# Mutations in a minibinder against a polymerase beta nucleotidyltransferase domain

The binder covers a surface built around one target helix, where methionine and leucine side chains lie beside a cluster of arginines. Acidic residues on nearby strands and a loop at the end of the chain border this patch. The target is a bacterial polymerase beta nucleotidyltransferase domain-containing protein, and the binder is a helical minibinder of 83 residues. All structures and binding effects described here are computed estimates that still need testing by experiment.

Target sequence: MDRNDALDIARKFASAVHANYHCRSVFLFGSHARGMNREESDIDIAVILEEFKNPMDIRLELMRLRRKIDSRIEPHPFRAKDFTPSNPIAHEILKSGRRIKTEAQPRWEKQQKKGKPISANPLI

Starting binder sequence: SLRELYPAFRRVLARLESGEIDSREALRQARADKQRVMGGSLPVVRRALQRIGRRLAAGAMSRRQMLVALYDAIVDIDDAAEQ

Structure prediction before any mutation:
């Protein structure tokens, strides 16, 4: 699998995440972000969410979501408050990862947030 | 029942993630949980655990790969429980 395929998969996953969660950003990182991937390598995708209650539950939800897209996706959820340069893992992703662009920002700005934070309903 | 297996596998996953148990013990515990709560009916779970067991026996599975495999198996249980 080449880098363009991994980027296409990451874009689809990012779109699905933004549609279902209060998501700040999505990054492709690891070997696929640097173009040093092998055909069966996992696609490491960092998912920065504004909040979530239980890390295991949110990762399970993301593992379910990837099934609609590509099972090679390995989702890595982060709370936005923890995704800062002072966190070594976040620093590495910010430095060498690739932020996945979503559709034009007006969509997010126009949406009224009516639901609970994602952590209020961990089984979605 | 599948309802009982879901929380049992979540506990095994938590123990593996915290480092309390290793991959071999996690598989043993998951198999024990499956045997305790199953009447021989859920080939998806059985096949998933057999596949994991073969990979562990071959030395082909890291802790991270085991975590991903268990997360995936829990999704299978959850999906089967909705049917």

In the starting model, the binder's fourth helix lies along the target helix, while its first helix reaches target Met56 and Asp57. Each design is made from the working design, meaning the best sequence so far, and is compared with it.

## D79Y

Binder Asp79, near the end of the fourth helix, forms salt bridges with target Arg64 and Arg67. Set against the working design, the D79Y variant is predicted to match it, and Asp79 stays.

The tyrosine rests against both arginines, and binder Glu82 gains a salt bridge to target Arg64. These contacts may offset the lost charge pairing.

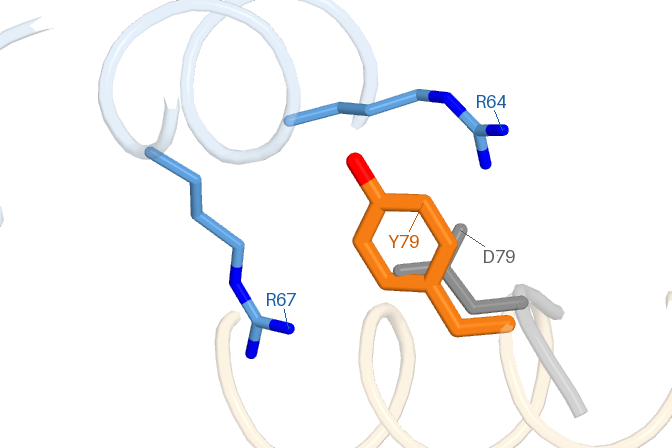
D79Y beside target Arg64 and Arg67, with the old side chain in gray, the new one in orange and target residues in blue. In every panel, a dashed line is a polar contact in that particular model; the text goes by what most predictions agree on, which may be fewer bonds.

## D79E

D79E lengthens the same arginine-bound aspartate by one methylene group and keeps its charge. If this mutation is made, the binder is expected to bind better, so Glu79 enters the working design.

Glutamate keeps the salt bridges to target Arg64 and Arg67 and also lies against Arg64, which now pairs with binder Glu82 as well. The extra reach probably allows a closer fit to the long arginine side chains.

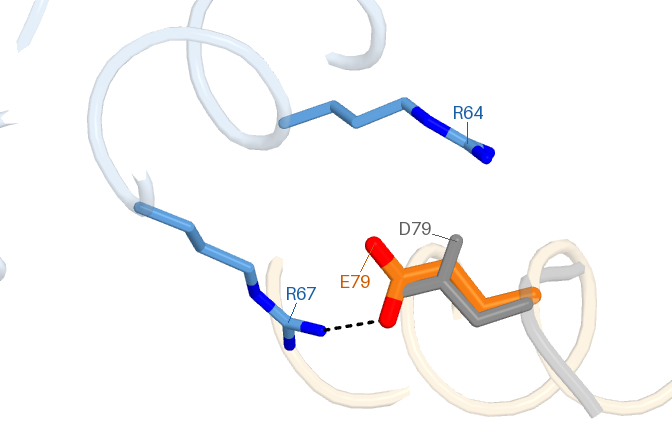
D79E with target Arg64 and Arg67.

## V68D

Binder Val68, on the fourth helix, sits against target Glu74. With V68D in place, the binder is predicted to fall far short of the working design, and valine is retained.

The variant cannot be placed reliably on the target. A likely cause is that a carboxylate replaces nonpolar packing right beside an acidic target residue.

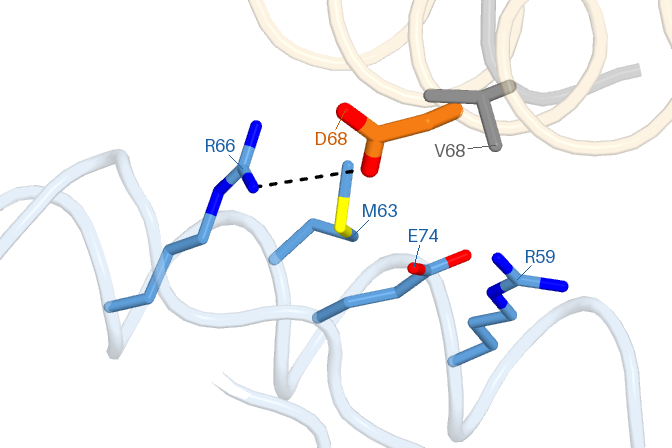
V68D among target Arg59, Met63, Arg66 and Glu74.

## R11S

Binder Arg11 lies on the first helix and has no persistent contact with the target. The computed effect of R11S on binding is neutral, and the mutation is not carried forward.

Serine makes no lasting contact either, which suggests that the interface depends on neither the length nor the charge of this side chain.

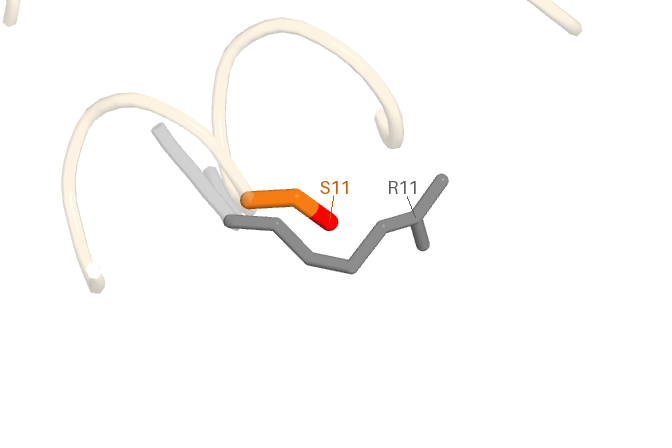
R11S, with no target residue near enough to be drawn.

## L13K

Binder Leu13, also on the first helix, makes hydrophobic contact with target Met56. The L13K variant ranks far below the working design in predicted binding and is set aside.

No dependable bound arrangement emerges. Lysine brings a charge to a nonpolar contact, where partly shielding it from water would probably be costly.

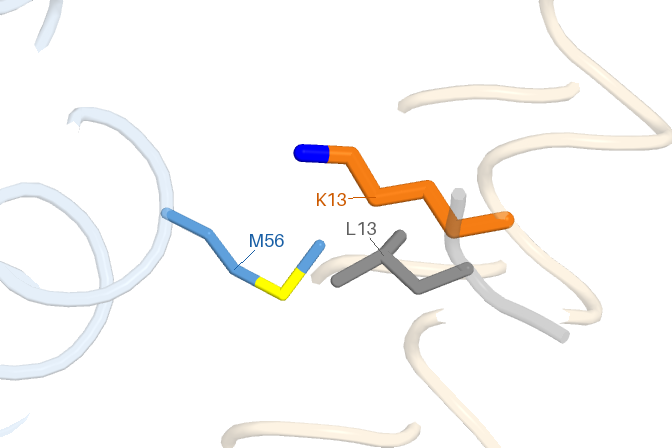
L13K near target Met56, with the variant laid onto the working design's pose.

## E82Q

Binder Glu82, at the end of the fourth helix, pairs with target Arg64, and E82Q replaces its acid with an amide of similar size. If this mutation is made, the binder is expected to bind about equally well. Glu82 remains.

Glutamine has no steady partner on the target, so the salt bridge at this edge appears to contribute little.

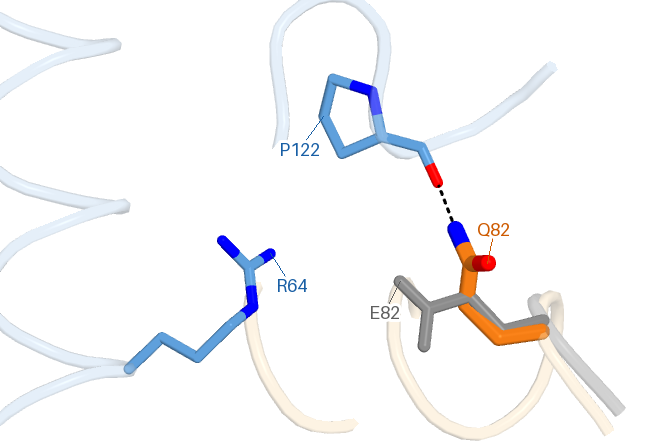
E82Q with target Arg64 and Pro122.

## L13F

L13F puts an aromatic ring in place of the binder leucine that touches target Met56. With this mutation, the binder is predicted to underperform the working design by a wide margin, so Leu13 stays.

The modelled complex is too uncertain to assign contacts. Since both phenylalanine and lysine fare poorly, the position seems to need the size and shape of leucine as well as its hydrophobicity.

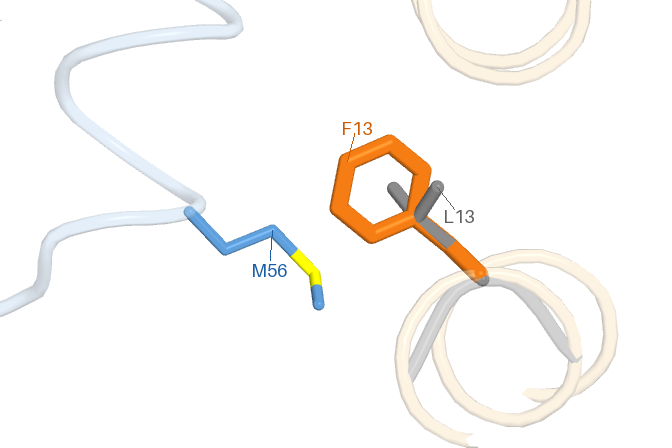
L13F near target Met56, with the variant superimposed on the working design's pose.

## V68A

V68A trims the binder valine next to target Glu74 to a single methyl group. The predicted effect on binding is a large reduction, and the working design is unchanged.

This variant also lacks a reliable placement. Alanine adds no charge, so repulsion cannot be the whole explanation at this position. The nonpolar bulk of valine probably matters in itself.

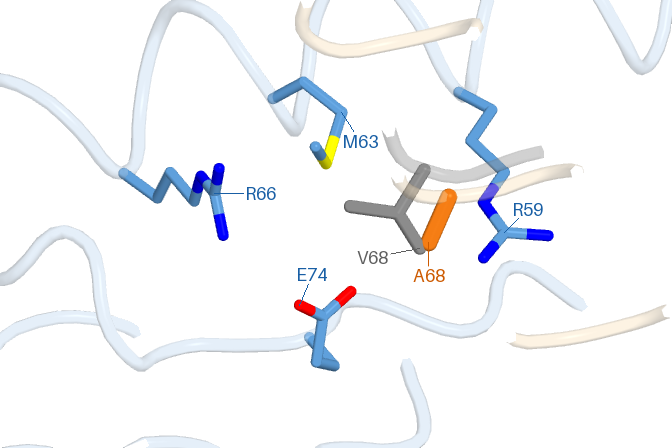
V68A among target Arg59, Met63, Arg66 and Glu74.

## Y71S

Binder Tyr71, in the middle of the fourth helix, lies across target Met56, Arg59, Leu60 and Met63. Compared with the working design, the Y71S variant is predicted to bind worse, and tyrosine is kept.

Its position on the target is uncertain. Serine retains a hydroxyl group but has no ring, and it is presumably too small to cover this largely nonpolar stretch.

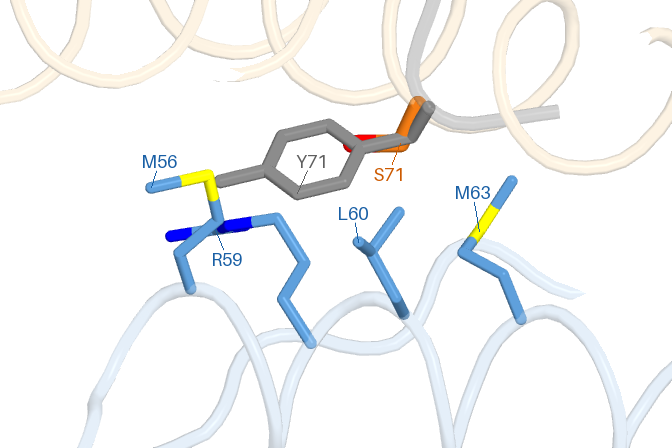
Y71S with target Met56, Arg59, Leu60 and Met63.

## V68N

V68N gives the binder a neutral, polar side chain where valine meets target Glu74. If it is made, the binder is expected to bind far worse, so Val68 stays.

Again the model offers no trustworthy contacts. Taken together, aspartate, alanine and asparagine suggest that this site needs a branched, nonpolar side chain to fill it.

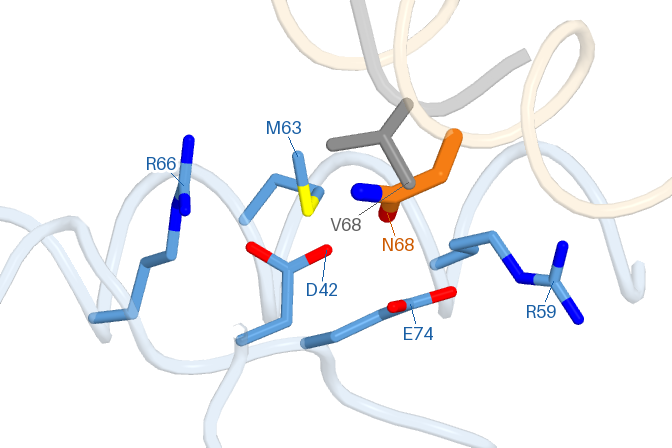
V68N among target Asp42, Arg59, Met63, Arg66 and Glu74.

## V75D

Binder Val75, on the fourth helix, nestles against target Arg64 and Arg67. With V75D in place, the binder trails the working design by a long way in computed binding, and the mutation is dropped.

No bound pose is well supported. Although an acid could in principle pair with arginine, this position probably faces the hydrocarbon stems of those side chains, where a charge would be poorly solvated.

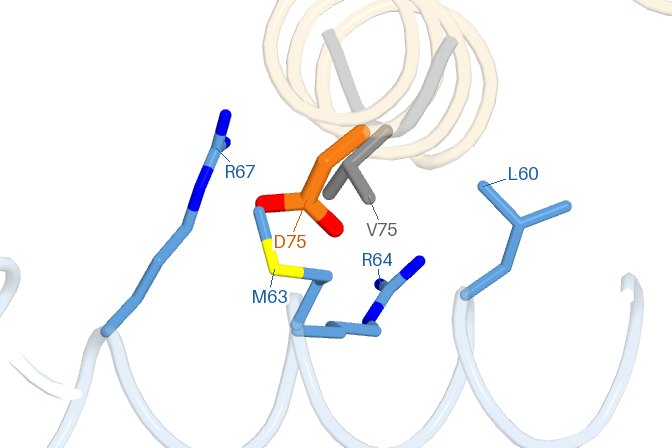
V75D laid onto the working design's pose, with target Leu60, Met63, Arg64 and Arg67.

## E79Q

Binder Glu79 leans on target Arg64 and forms salt bridges with it and with Arg67. E79Q removes the charge while keeping the length. Its predicted effect on binding is an improvement, and Gln79 joins the working design.

A hydrogen bond to target Arg67 replaces the salt bridges. Reach and hydrogen bonding therefore seem to matter more here than charge, perhaps because this part of the binder is already crowded with acids.

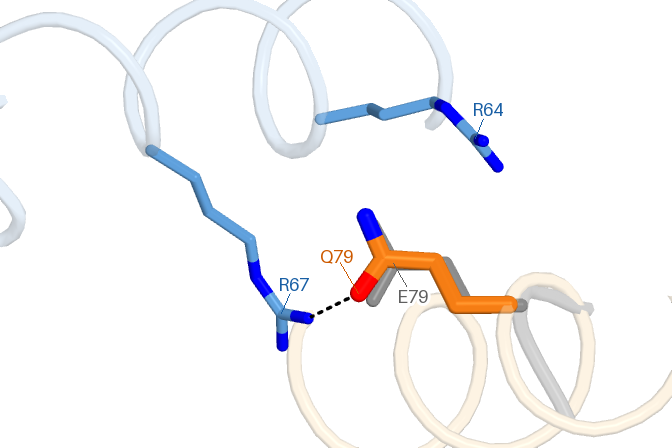
E79Q with target Arg64 and Arg67.

## E82W

E82W places a large indole ring where binder Glu82 pairs with target Arg64. The variant stands far below the working design in predicted binding, so glutamate is retained.

Tryptophan finds no stable contact with the target. Glutamine loses the same salt bridge without penalty, so the contacts do not explain this result.

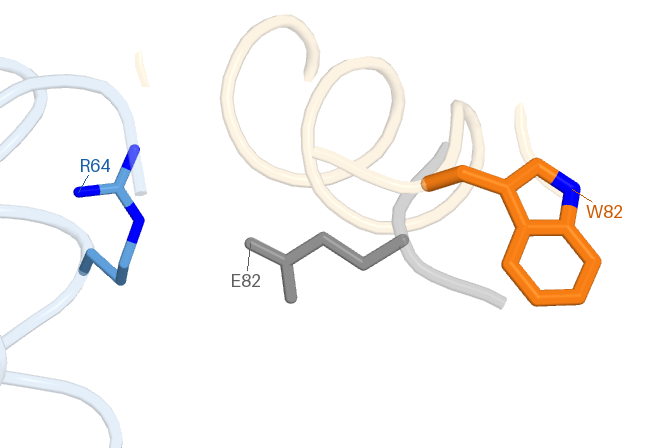
E82W with target Arg64.

## Q79F

Binder Gln79 is hydrogen-bonded to target Arg67. If Q79F is made, the binder is expected to bind much worse, and glutamine stays.

The variant has no convincing docked arrangement. Phenylalanine lacks a polar group to offer the arginines, which may be the cause. Tyrosine, tolerated earlier, has a hydroxyl and was judged against the less favorable aspartate.

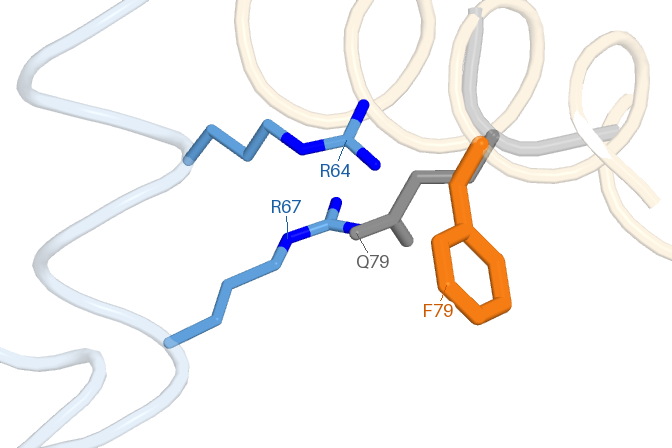
Q79F superimposed on the working design's pose, with target Arg64 and Arg67.

## D76L

Binder Asp76, on the fourth helix, forms a salt bridge with target Arg67. With D76L in place, the binder is predicted to perform far worse than the working design, which keeps Asp76.

The binding geometry is left unresolved. Leucine cannot pair with a guanidinium group, so the result suggests that target Arg67 needs a polar, probably acidic, partner here.

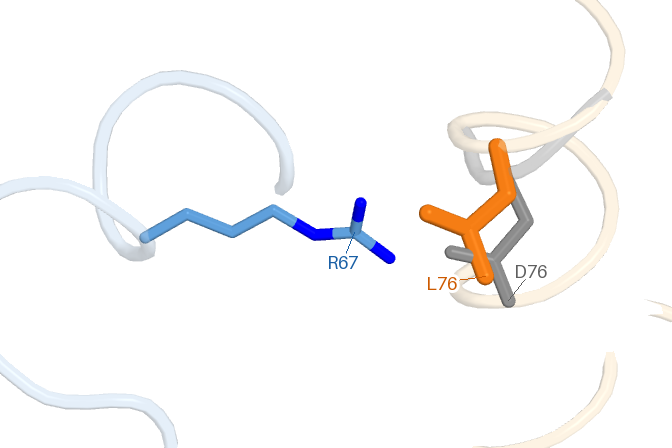
D76L laid onto the working design's pose, beside target Arg67.

## L67I

Binder Leu67, on the fourth helix, has no consistent contact with the target. L67I moves its branch point closer to the backbone. The computed effect on binding is an improvement, and Ile67 is carried forward.

Isoleucine only grazes target Arg59, which hardly accounts for the gain. A subtle change in the binder's own packing is one possibility.

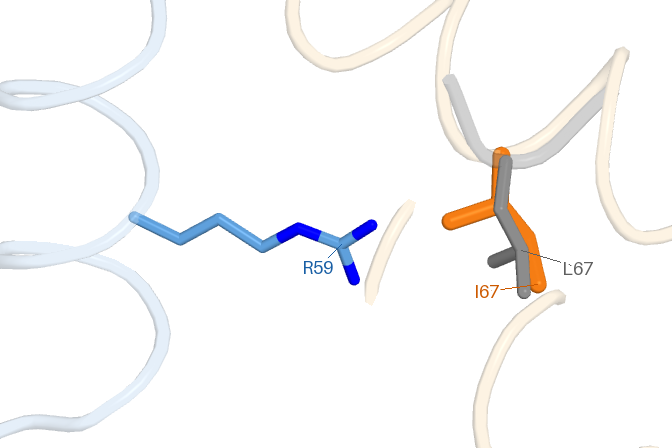
L67I with target Arg59.

## D78I

Binder Asp78, on the fourth helix, forms a salt bridge with target Arg64. Set against the working design, the D78I variant is predicted to outperform it, and the mutation is kept.

Isoleucine fits against target Arg64 and Asn121. On the binder's first helix, Arg3 gains a hydrogen bond to the backbone of target Pro122, and Tyr6 gains one to target Asn121. Binder Gln79 shifts its packing from target Arg64 to Arg67. A nonpolar side chain here may help the target's terminal loop settle against the binder.

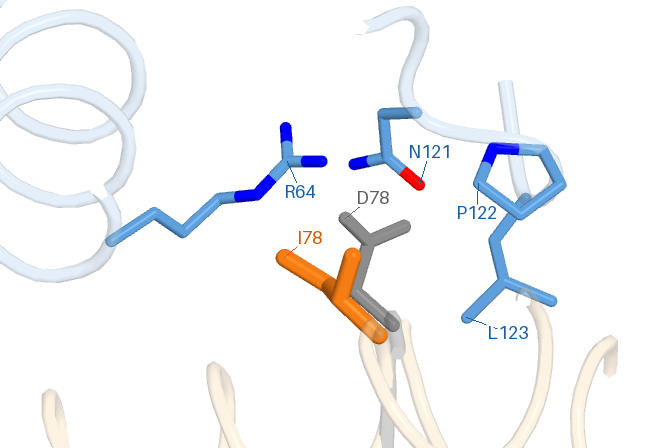
D78I with target Arg64, Asn121, Pro122 and Leu123.

## L67I, D78I and D79Q together

The best design overall carries L67I, D78I and D79Q, the last reached by way of glutamate. It ranks far above the starting design in predicted binding, and its interface is modelled with confidence.

Final binder sequence: SLRELYPAFRRVLARLESGEIDSREALRQARADKQRVMGGSLPVVRRALQRIGRRLAAGAMSRRQMIVALYDAIVDIIQAAEQ

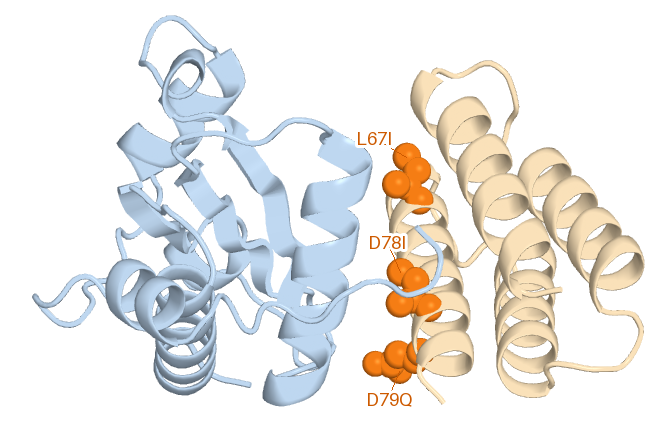
The final complex, with the target in pale blue, the binder in pale orange and the side chains changed by L67I, D78I and D79Q as orange spheres.

## What the target wants from a binder

The predictions favor a closely fitted, largely nonpolar core. Binder Leu13 meets target Met56, and the ring of binder Tyr71 spans the target helix from Met56 to Met63. Binder Val68 sits against target Glu74, and binder Val75 against target Met63, Arg64 and Arg67.

Around this core, the models pair binder Arg10 with target Asp57, binder Arg64 with target Asp44 and Glu74, and binder Asp72 with target Arg66 and Arg67, although no mutation tests these pairs. The target's arginines do not call for acids everywhere. On the binder, aspartate is preferred to leucine at position 76, but glutamine does best at 79, and isoleucine is favored at 78, next to the target's terminal loop, as well as at 67. The charges of binder Arg11 and Glu82 appear dispensable.

The predictions argue against introducing charge at binder positions 13, 68 and 75, shrinking the side chain at 68 or 71, or making 68 polar. They also disfavor phenylalanine at 13 or 79 and tryptophan at 82.